Q: The target is a type II toxin-antitoxin system RelE/ParE family toxin from Chryseobacterium.

Target sequence: MQERQAVVISEDVLDYLAELSYVLFKNGYFDYFENALNYVDDIYNDIFRYIYIAKRIKVHAKHRDFGDFYFVIKTNRRTAWHIYFIEKDKIYYITKILNNHLETARFLNM

Starting nanobody, numbered sequentially: QVQLQESGGGLVQAGGSLRLSCAASGSDVSNYRMGWYRQAPGKQREFVAISWGRLTVSAGSVKGRFTISRDNAKNTVYLQMNSLEPEDTAVYYCNVRIDKVDYWGQGTQVTVSA

Backbone model:
């Protein structure tokens, strides 16, 4: 059995992921809504895998509101998702998710 | 392996309500995406609603009328269907996605008469 810390995903991150599927489909990134859902679900599931093995990177002081550390999930050669988190009492809290490209942030200007 | 069993389908008049249930066995599904899809005769299977933990997402065509909910103690997901229309007639399938693999129930028929 592996000893692994619990992972808690914030409501803000869950809301972001849900809205992302609609934005990606409406903007024509996927022909079918189910494909957008699967893309986003794959990111969600990869958070639980990568948080234990990915290189954690310290968050710059000017972005401390994002979290203490982040790691990267690459979904293709040009798209990388930054997953921000804090660690408290042996629990990882996922606090923010951002695409490395500004266009995705514009899609989700909510 | 996880197995899914739908129930609650049937015949209902337009404007009526039904509640579908999907019981999962063989695995605890509390942390996985679960959802409802439907397939009408001659059409492709389409998304209806999903649940990610406490978060829900619904298709635009059923938003406000259909509500997905989950009871993790019973390892069960529900679909409350209100204000049913004949266009909602389909076989409804329960789905869980575990580690990028989709598992499906056998489906339950919902028929909405005018």
């Amino acid at each position: 059995m592996q000893e692994r810390q619990a992972v808690v995903i914030s409501e803000d991150v869950l809301d972001y992921l849900a809205e992302l599927s609609y934005v990606l489909f409406k903007n024509g990134y996927f022909d079918y809504f189910e494909n957008a859902l699967n893309y986003v679900d794959d990111i969600y599931n990869d958070i639980f895998r990568y948080i234990y093995i990915a290189k954690r990177i310290k968050v710059h002081a000017k972005h401390r509101d994002f979290g203490d550390f982040y790691f990267v999930i690459k979904t293709n050669r040009r798209t990388a998702w930054h997953i921000y988190f804090i660690e408290k009492d042996k629990i990882y809290y996922i606090t923010k998710i951002l695409n490395n490209h500004l266009e995705t942030a514009r899609f989700l200007n909510m | 392996q996880v197995q899914l069993q739908e129930s609650g389908g049937g015949l209902v008049q337009a404007g009526g309500s039904l509640r579908l249930s999907c019981a999962a066995s063989g695995s605890d599904v509390s942390n996985y995406r679960m959802g409802w899809y439907r397939q009408a005769p001659g059409k492709q299977r389409e998304f209806v609603a999903i649940s990610w933990g406490r978060l829900t997402v619904s298709a635009g065509s059923v938003k406000g009328r259909f509500t997905i909910s989950r009871d993790n103690a019973k390892n069960t997901v529900y679909l409350q269907m209100n204000s049913l229309e004949p266009e909602d007639t389909a076989v409804y399938y329960c789905n869980v996605r575990i580690d990028k693999v989709d598992y499906w129930g056998q489906g339950t028929q919902v028929t909405v008469s005018a």

A: All structures and binding effects here are computed estimates, untested by experiment.

Q: What do R33L in the nanobody's CDR1 and D99S in CDR3 do?

A: They are expected to reduce affinity. Both remove a charge, but neither the start nor the mutant has a reliable placement on the toxin, so contacts cannot explain why.

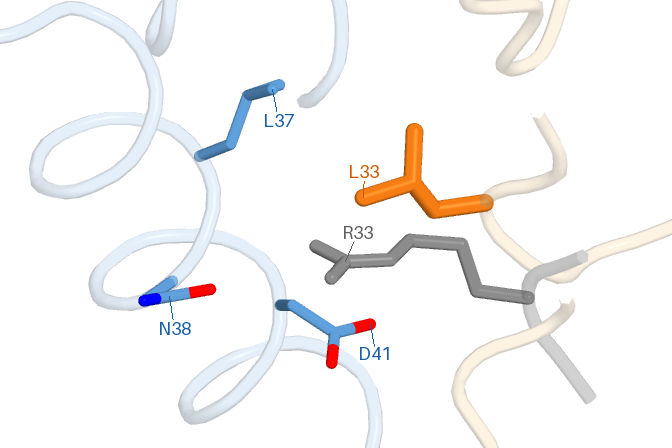
R33L near toxin Leu37, Asn38 and Asp41, with the old side chain gray, the new one orange and target residues blue. Each close-up shows one of several predicted models, with close polar atoms joined by dashes; the description keeps to bonds found in a majority of the models.

Q: And R33F and D99F, with I50L in CDR2?

A: The modelled interface deteriorates. Two charges give way to aromatic rings, and the binding geometry stays uncertain.

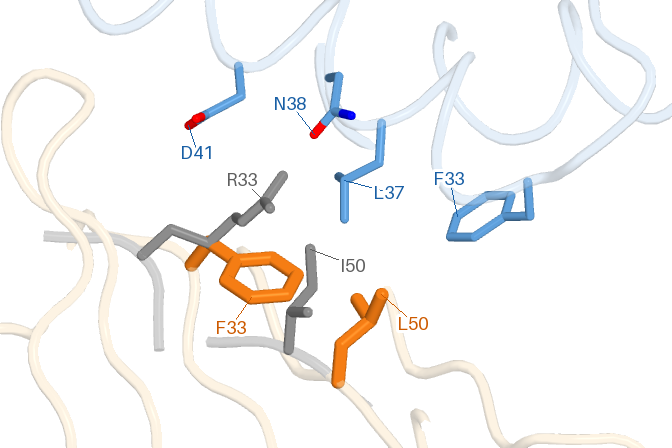
R33F and I50L with toxin Phe33, Leu37, Asn38 and Asp41.

Q: What about N31Y in CDR1, with D99S and K100R in CDR3?

A: Predicted affinity is about the same. With no dependable contacts, neutral mutations cannot be told from ones that cancel out.

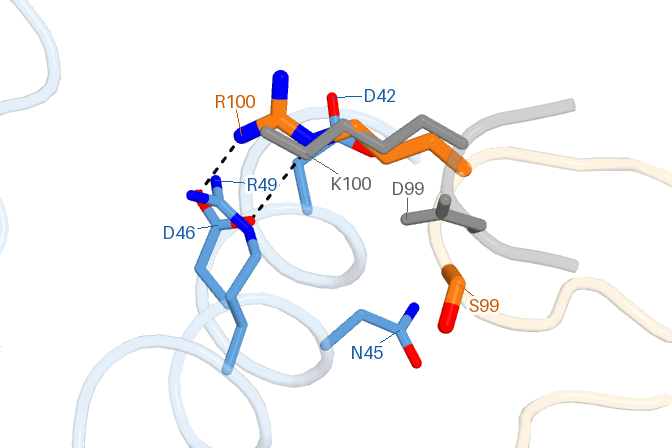
K100R and D99S with toxin Asp42, Asn45, Asp46 and Arg49.

Q: How do L55Y and V57I in CDR2 fare with R97K in CDR3?

A: Affinity is expected to fall. Both CDR2 side chains grow while position 97 stays positive, but no clear placement emerges to reveal the cause.

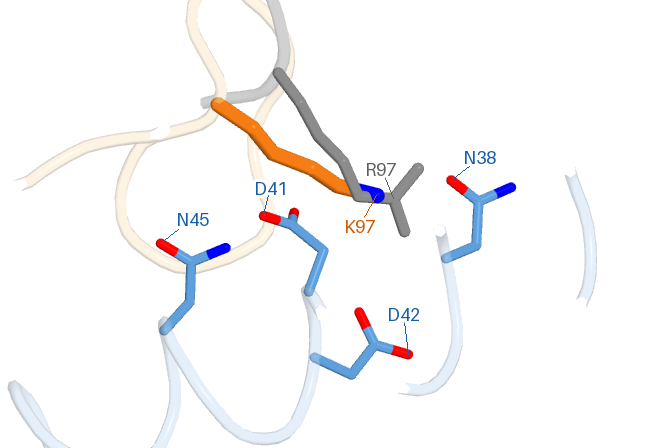
R97K with toxin Asn38, Asp41, Asp42 and Asn45.

Q: What does S58K in CDR2 do?

A: The modelled interface is essentially unchanged. The new lysine makes no lasting contact with the toxin.

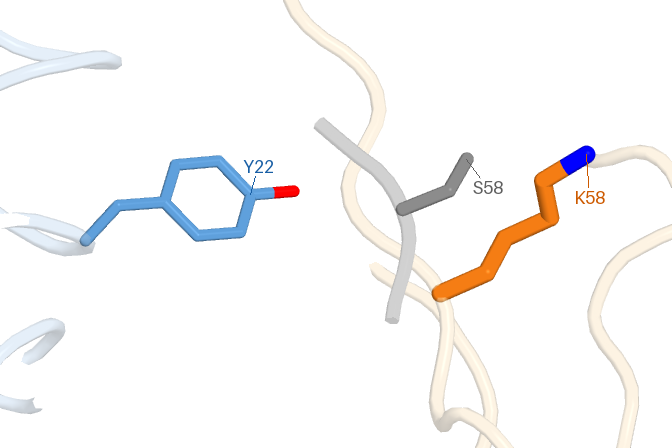
S58K with toxin Tyr22.

Q: And L55M with S58V?

A: Little change in affinity is expected. Position 55 stays hydrophobic and 58 loses its hydroxyl, with the docking still unresolved.

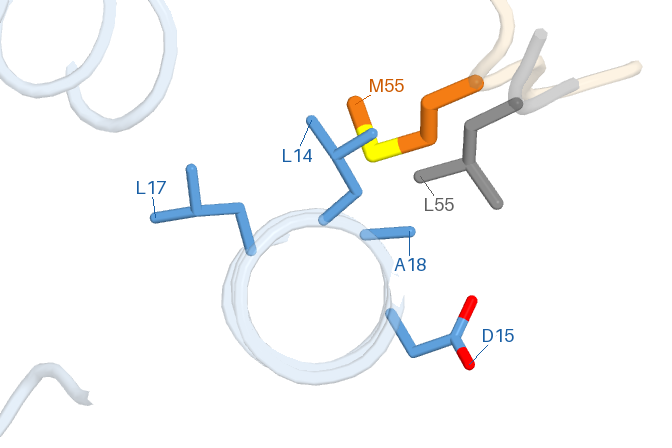
L55M with toxin Leu14, Asp15, Leu17 and Ala18.

Q: What about R97Q alone?

A: This mutation is expected to reduce affinity. Glutamine can hydrogen-bond but lacks arginine's charge and reach. Either might matter, though no trustworthy contacts confirm it.

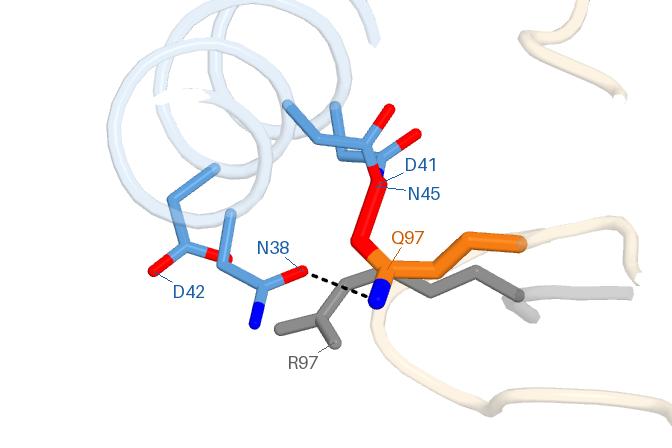
R97Q with toxin Asn38, Asp41, Asp42 and Asn45.

Q: Suppose R54I in CDR2 joins R97I and D99T?

A: The modelled interface worsens. Three charges disappear together, and without a settled geometry none can be singled out.

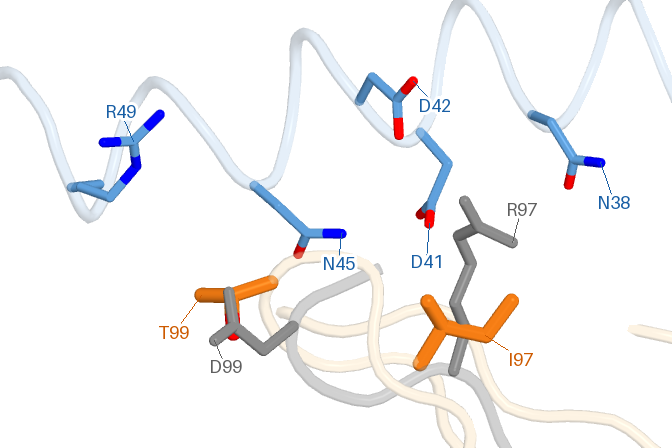
R97I and D99T with toxin Asn38, Asp41, Asp42, Asn45 and Arg49.

Q: And R54Y, L55F and R97M?

A: Lower affinity is predicted, again without interpretable contacts. Every mutant lacking the nanobody's Arg97 has lost ground, which suggests it matters, although only R97Q tests it alone.

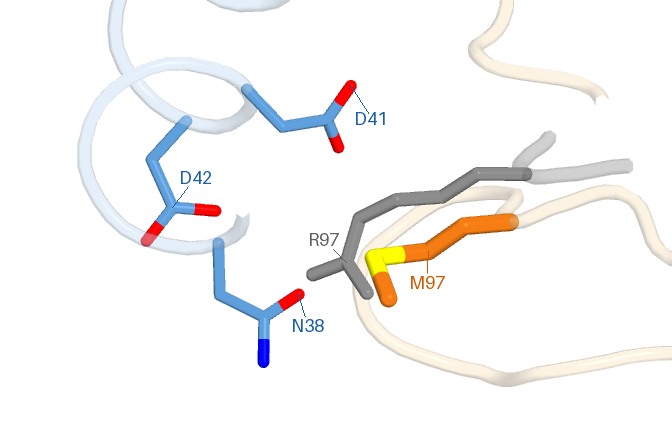
R97M with toxin Asn38, Asp41 and Asp42.

Q: What happens with R33K and, in CDR3, D102E?

A: The modelled interface improves, and this mutant becomes the baseline. The nanobody now has a defined position, where its Lys33 forms a salt bridge with toxin Glu34, hydrogen-bonds to Asn38 and rests against Leu37. Its Glu102 lies near the same Glu34, a potentially repulsive pairing. The contacts point toward the lysine, but the two mutations are not separated.

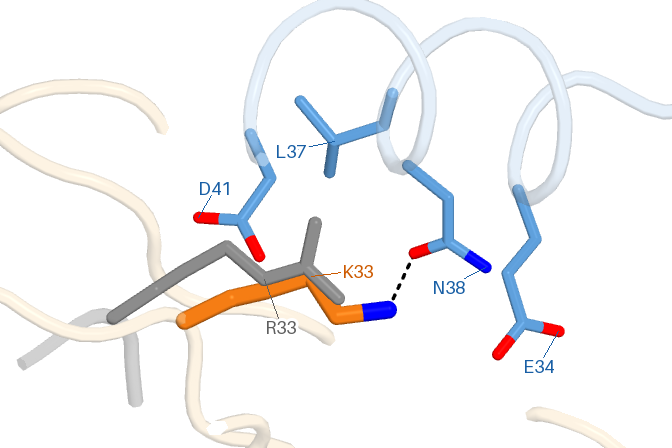
R33K with toxin Glu34, Leu37, Asn38 and Asp41.

Q: On that baseline, what do N31S and L55A do?

A: They are expected to reduce affinity. The nanobody's Asn31 touches and hydrogen-bonds to toxin Tyr44, and its Leu55 leans on toxin Leu37. Shorter side chains may not reach those partners, and the mutant's placement becomes uncertain.

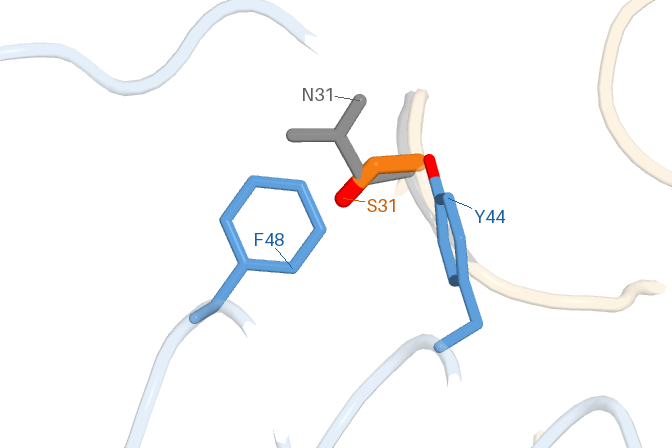
N31S, laid onto the earlier design's pose, with toxin Tyr44 and Phe48.

Q: What about K100R by itself?

A: It is expected to enhance affinity and is carried forward. The nanobody's Lys100 merely lies against toxin Asp42. Arginine keeps that contact and adds salt bridges to Asp42 and Asp46, despite approaching the toxin's positive Arg49. Its broad guanidinium group probably suits this acidic patch, though the earlier mutant containing it, on the starting background, showed no net gain.

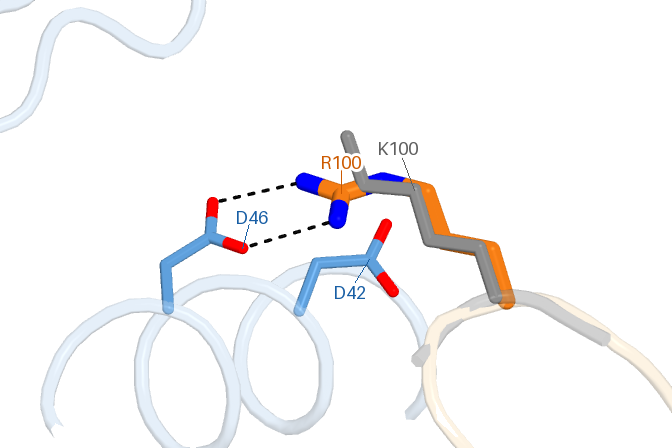
K100R with toxin Asp42 and Asp46.

Q: How does W52N in CDR2 fare with V57I?

A: The modelled interface deteriorates sharply. In the baseline, the nanobody's Trp52 nestles among toxin Leu17, Ala18, Leu37, Val40, Asp41 and Tyr44 and hydrogen-bonds to Asp41, while its Val57 touches toxin Phe33. Small, polar asparagine cannot cover the same surface, which may be why the mutant has no clear placement.

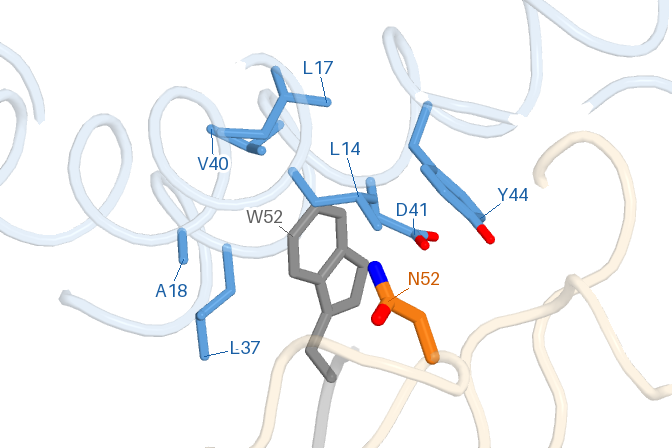
W52N with toxin Leu14, Leu17, Ala18, Leu37, Val40, Asp41 and Tyr44.

Q: And W52N alone?

A: A large drop in affinity is expected here too. Losing the tryptophan is enough to unsettle the complex, so its ring appears to anchor this particular arrangement.

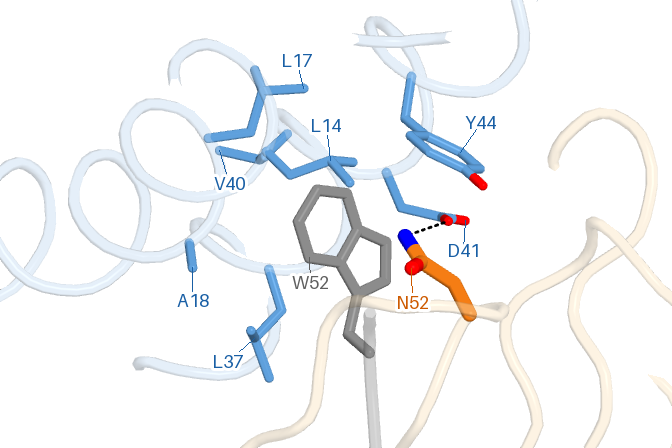
W52N alone, with toxin Leu14, Leu17, Ala18, Leu37, Val40, Asp41 and Tyr44.

Q: What about K33R and R100G, with T56I in CDR2?

A: Predicted affinity falls steeply. Glycine cannot make the salt bridges of the nanobody's Arg100, and the Lys33 that pairs with toxin Glu34 is replaced too. Its Thr56 has no stable contact to lose. The mutant's geometry is unreliable, so each mutation's share is unknown.

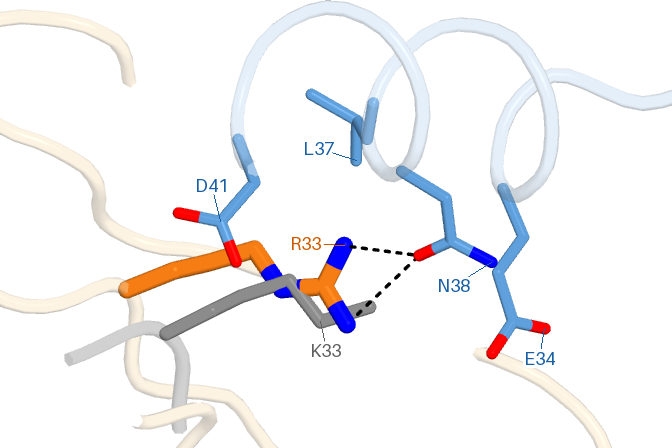
K33R with toxin Glu34, Leu37, Asn38 and Asp41.

Q: And K33R together with W52N and V57I?

A: This combination is expected to enhance affinity greatly, and it becomes the baseline. The nanobody shifts on the toxin. Its Arg33 gives up lysine's salt bridge to Glu34, hydrogen-bonds to Asn38 and the Leu37 backbone, and lies against Asp41. In place of tryptophan's broad packing, its Asn52 hydrogen-bonds to toxin Asp41 and Asn45 and meets Tyr44 through packing and a backbone hydrogen bond. Its Ile57 sits against toxin Ala18, Tyr22 and Leu37, whereas valine touched Phe33.

Elsewhere, the nanobody's framework Phe47 gains toxin Phe33 and Leu37, and its Arg54 bonds to the backbone of toxin Ile9. Its Tyr32 leaves toxin Asn45, its Ile50 leaves Glu34, and its Tyr37 loses a hydrogen bond to Glu34.

Only K33R separates this mutant from the much poorer W52N and V57I pair. The likely lesson is that these positions are coupled, with Arg33 supporting an arrangement in which asparagine is useful.

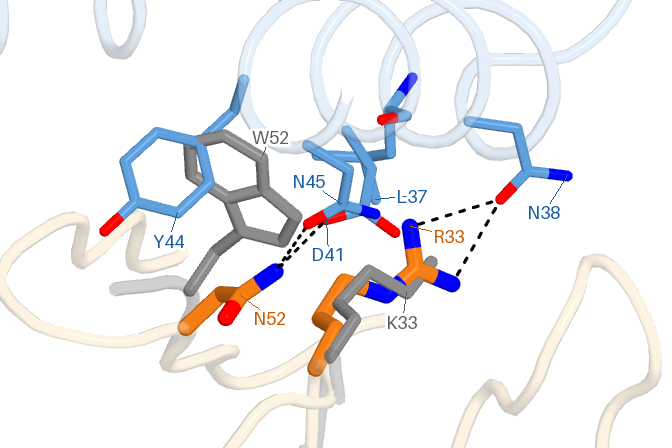
W52N and K33R, with the old binder laid onto the new pose, beside toxin Leu37, Asn38, Asp41, Tyr44 and Asn45.

Q: What does R100I do on this baseline?

A: The modelled interface becomes far worse. The nanobody's Arg100 forms a salt bridge with toxin Asp42, which isoleucine cannot supply, and the placement turns uncertain. As with R100G, losing the charge is a plausible cause.

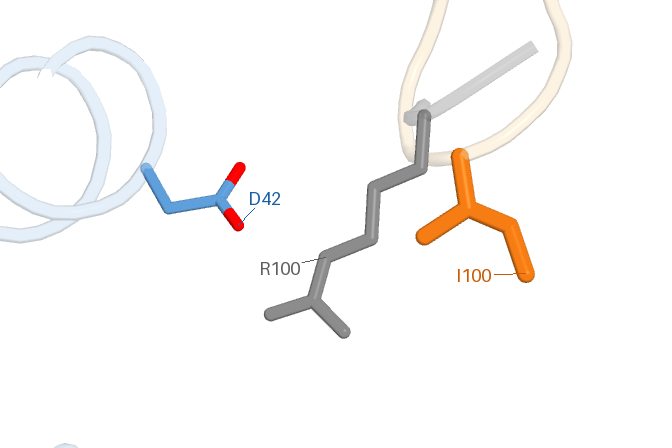
R100I with toxin Asp42.

Q: And L55V with I57V?

A: They are expected to reduce affinity substantially. Each side chain loses a carbon, and the nanobody moves. Its position 55 trades toxin Leu17 and Tyr44 for Phe33 and Leu37, keeping Ala18, while 57 trades Ala18, Tyr22 and Leu37 for Phe33.

The nanobody's Phe47 loses toxin Phe33 and Leu37, and its Arg33 no longer rests on Asp41. Its Ile50 regains toxin Glu34, and its Arg100 regains packing on Asp42 and the bridge to Asp46, but these do not compensate. The valines probably fill the hydrophobic surface less well, though neither is tested alone.

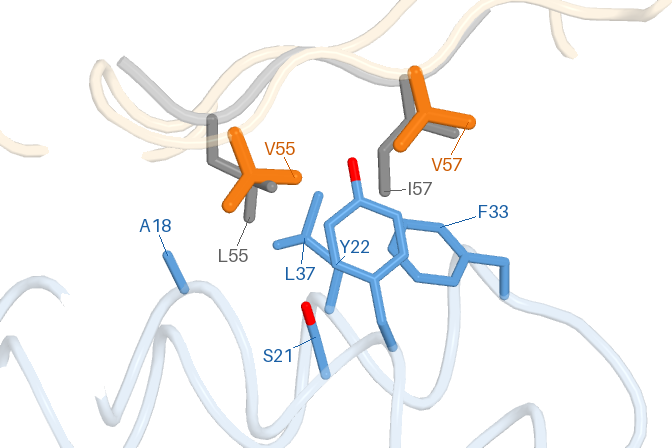
L55V and I57V, with the old binder laid onto the new pose, beside toxin Ala18, Ser21, Tyr22, Phe33 and Leu37.

Q: Which design is best overall?

A: The one carrying W52N, V57I, K100R and D102E, with position 33 back to its original arginine. Its interface is modelled with confidence, and its predicted affinity is far above the start's.

Final sequence: QVQLQESGGGLVQAGGSLRLSCAASGSDVSNYRMGWYRQAPGKQREFVAISNGRLTISAGSVKGRFTISRDNAKNTVYLQMNSLEPEDTAVYYCNVRIDRVEYWGQGTQVTVSA

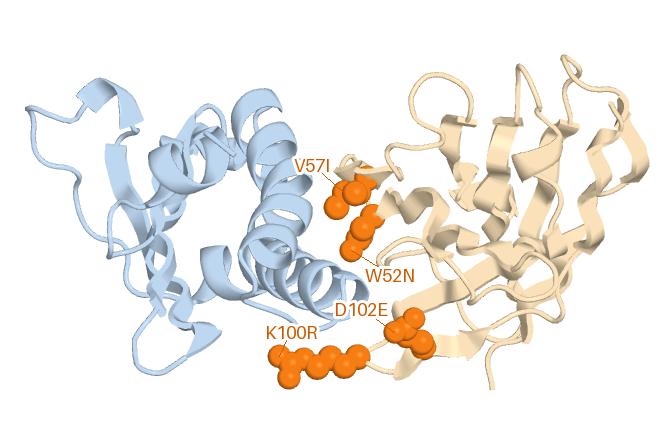
The final complex, target pale blue and binder pale orange, with side chains that differ from the start as orange spheres.

Q: What does this target want from a binder?

A: The predictions favor hydrophobic packing beside a charged, polar network on a largely helical surface. The nanobody's Leu55, Ile57 and Phe47 together cover toxin Leu17, Ala18, Tyr22, Phe33, Leu37 and Tyr44, and its Ser58 adds a backbone hydrogen bond to Tyr22.

The toxin's acidic residues suit arginines: the nanobody's Arg97 pairs with Asp41 and Asp42, its Arg100 with Asp42, and its Arg54 with Glu11. At binder position 52, a small hydrogen-bonding asparagine is favored in company with Arg33 and Ile57, whereas the Lys33 background favors tryptophan.

The models argue against replacing Arg97, removing the charge at 100, shrinking 55 and 57 together, or changing 52 without regard to 33.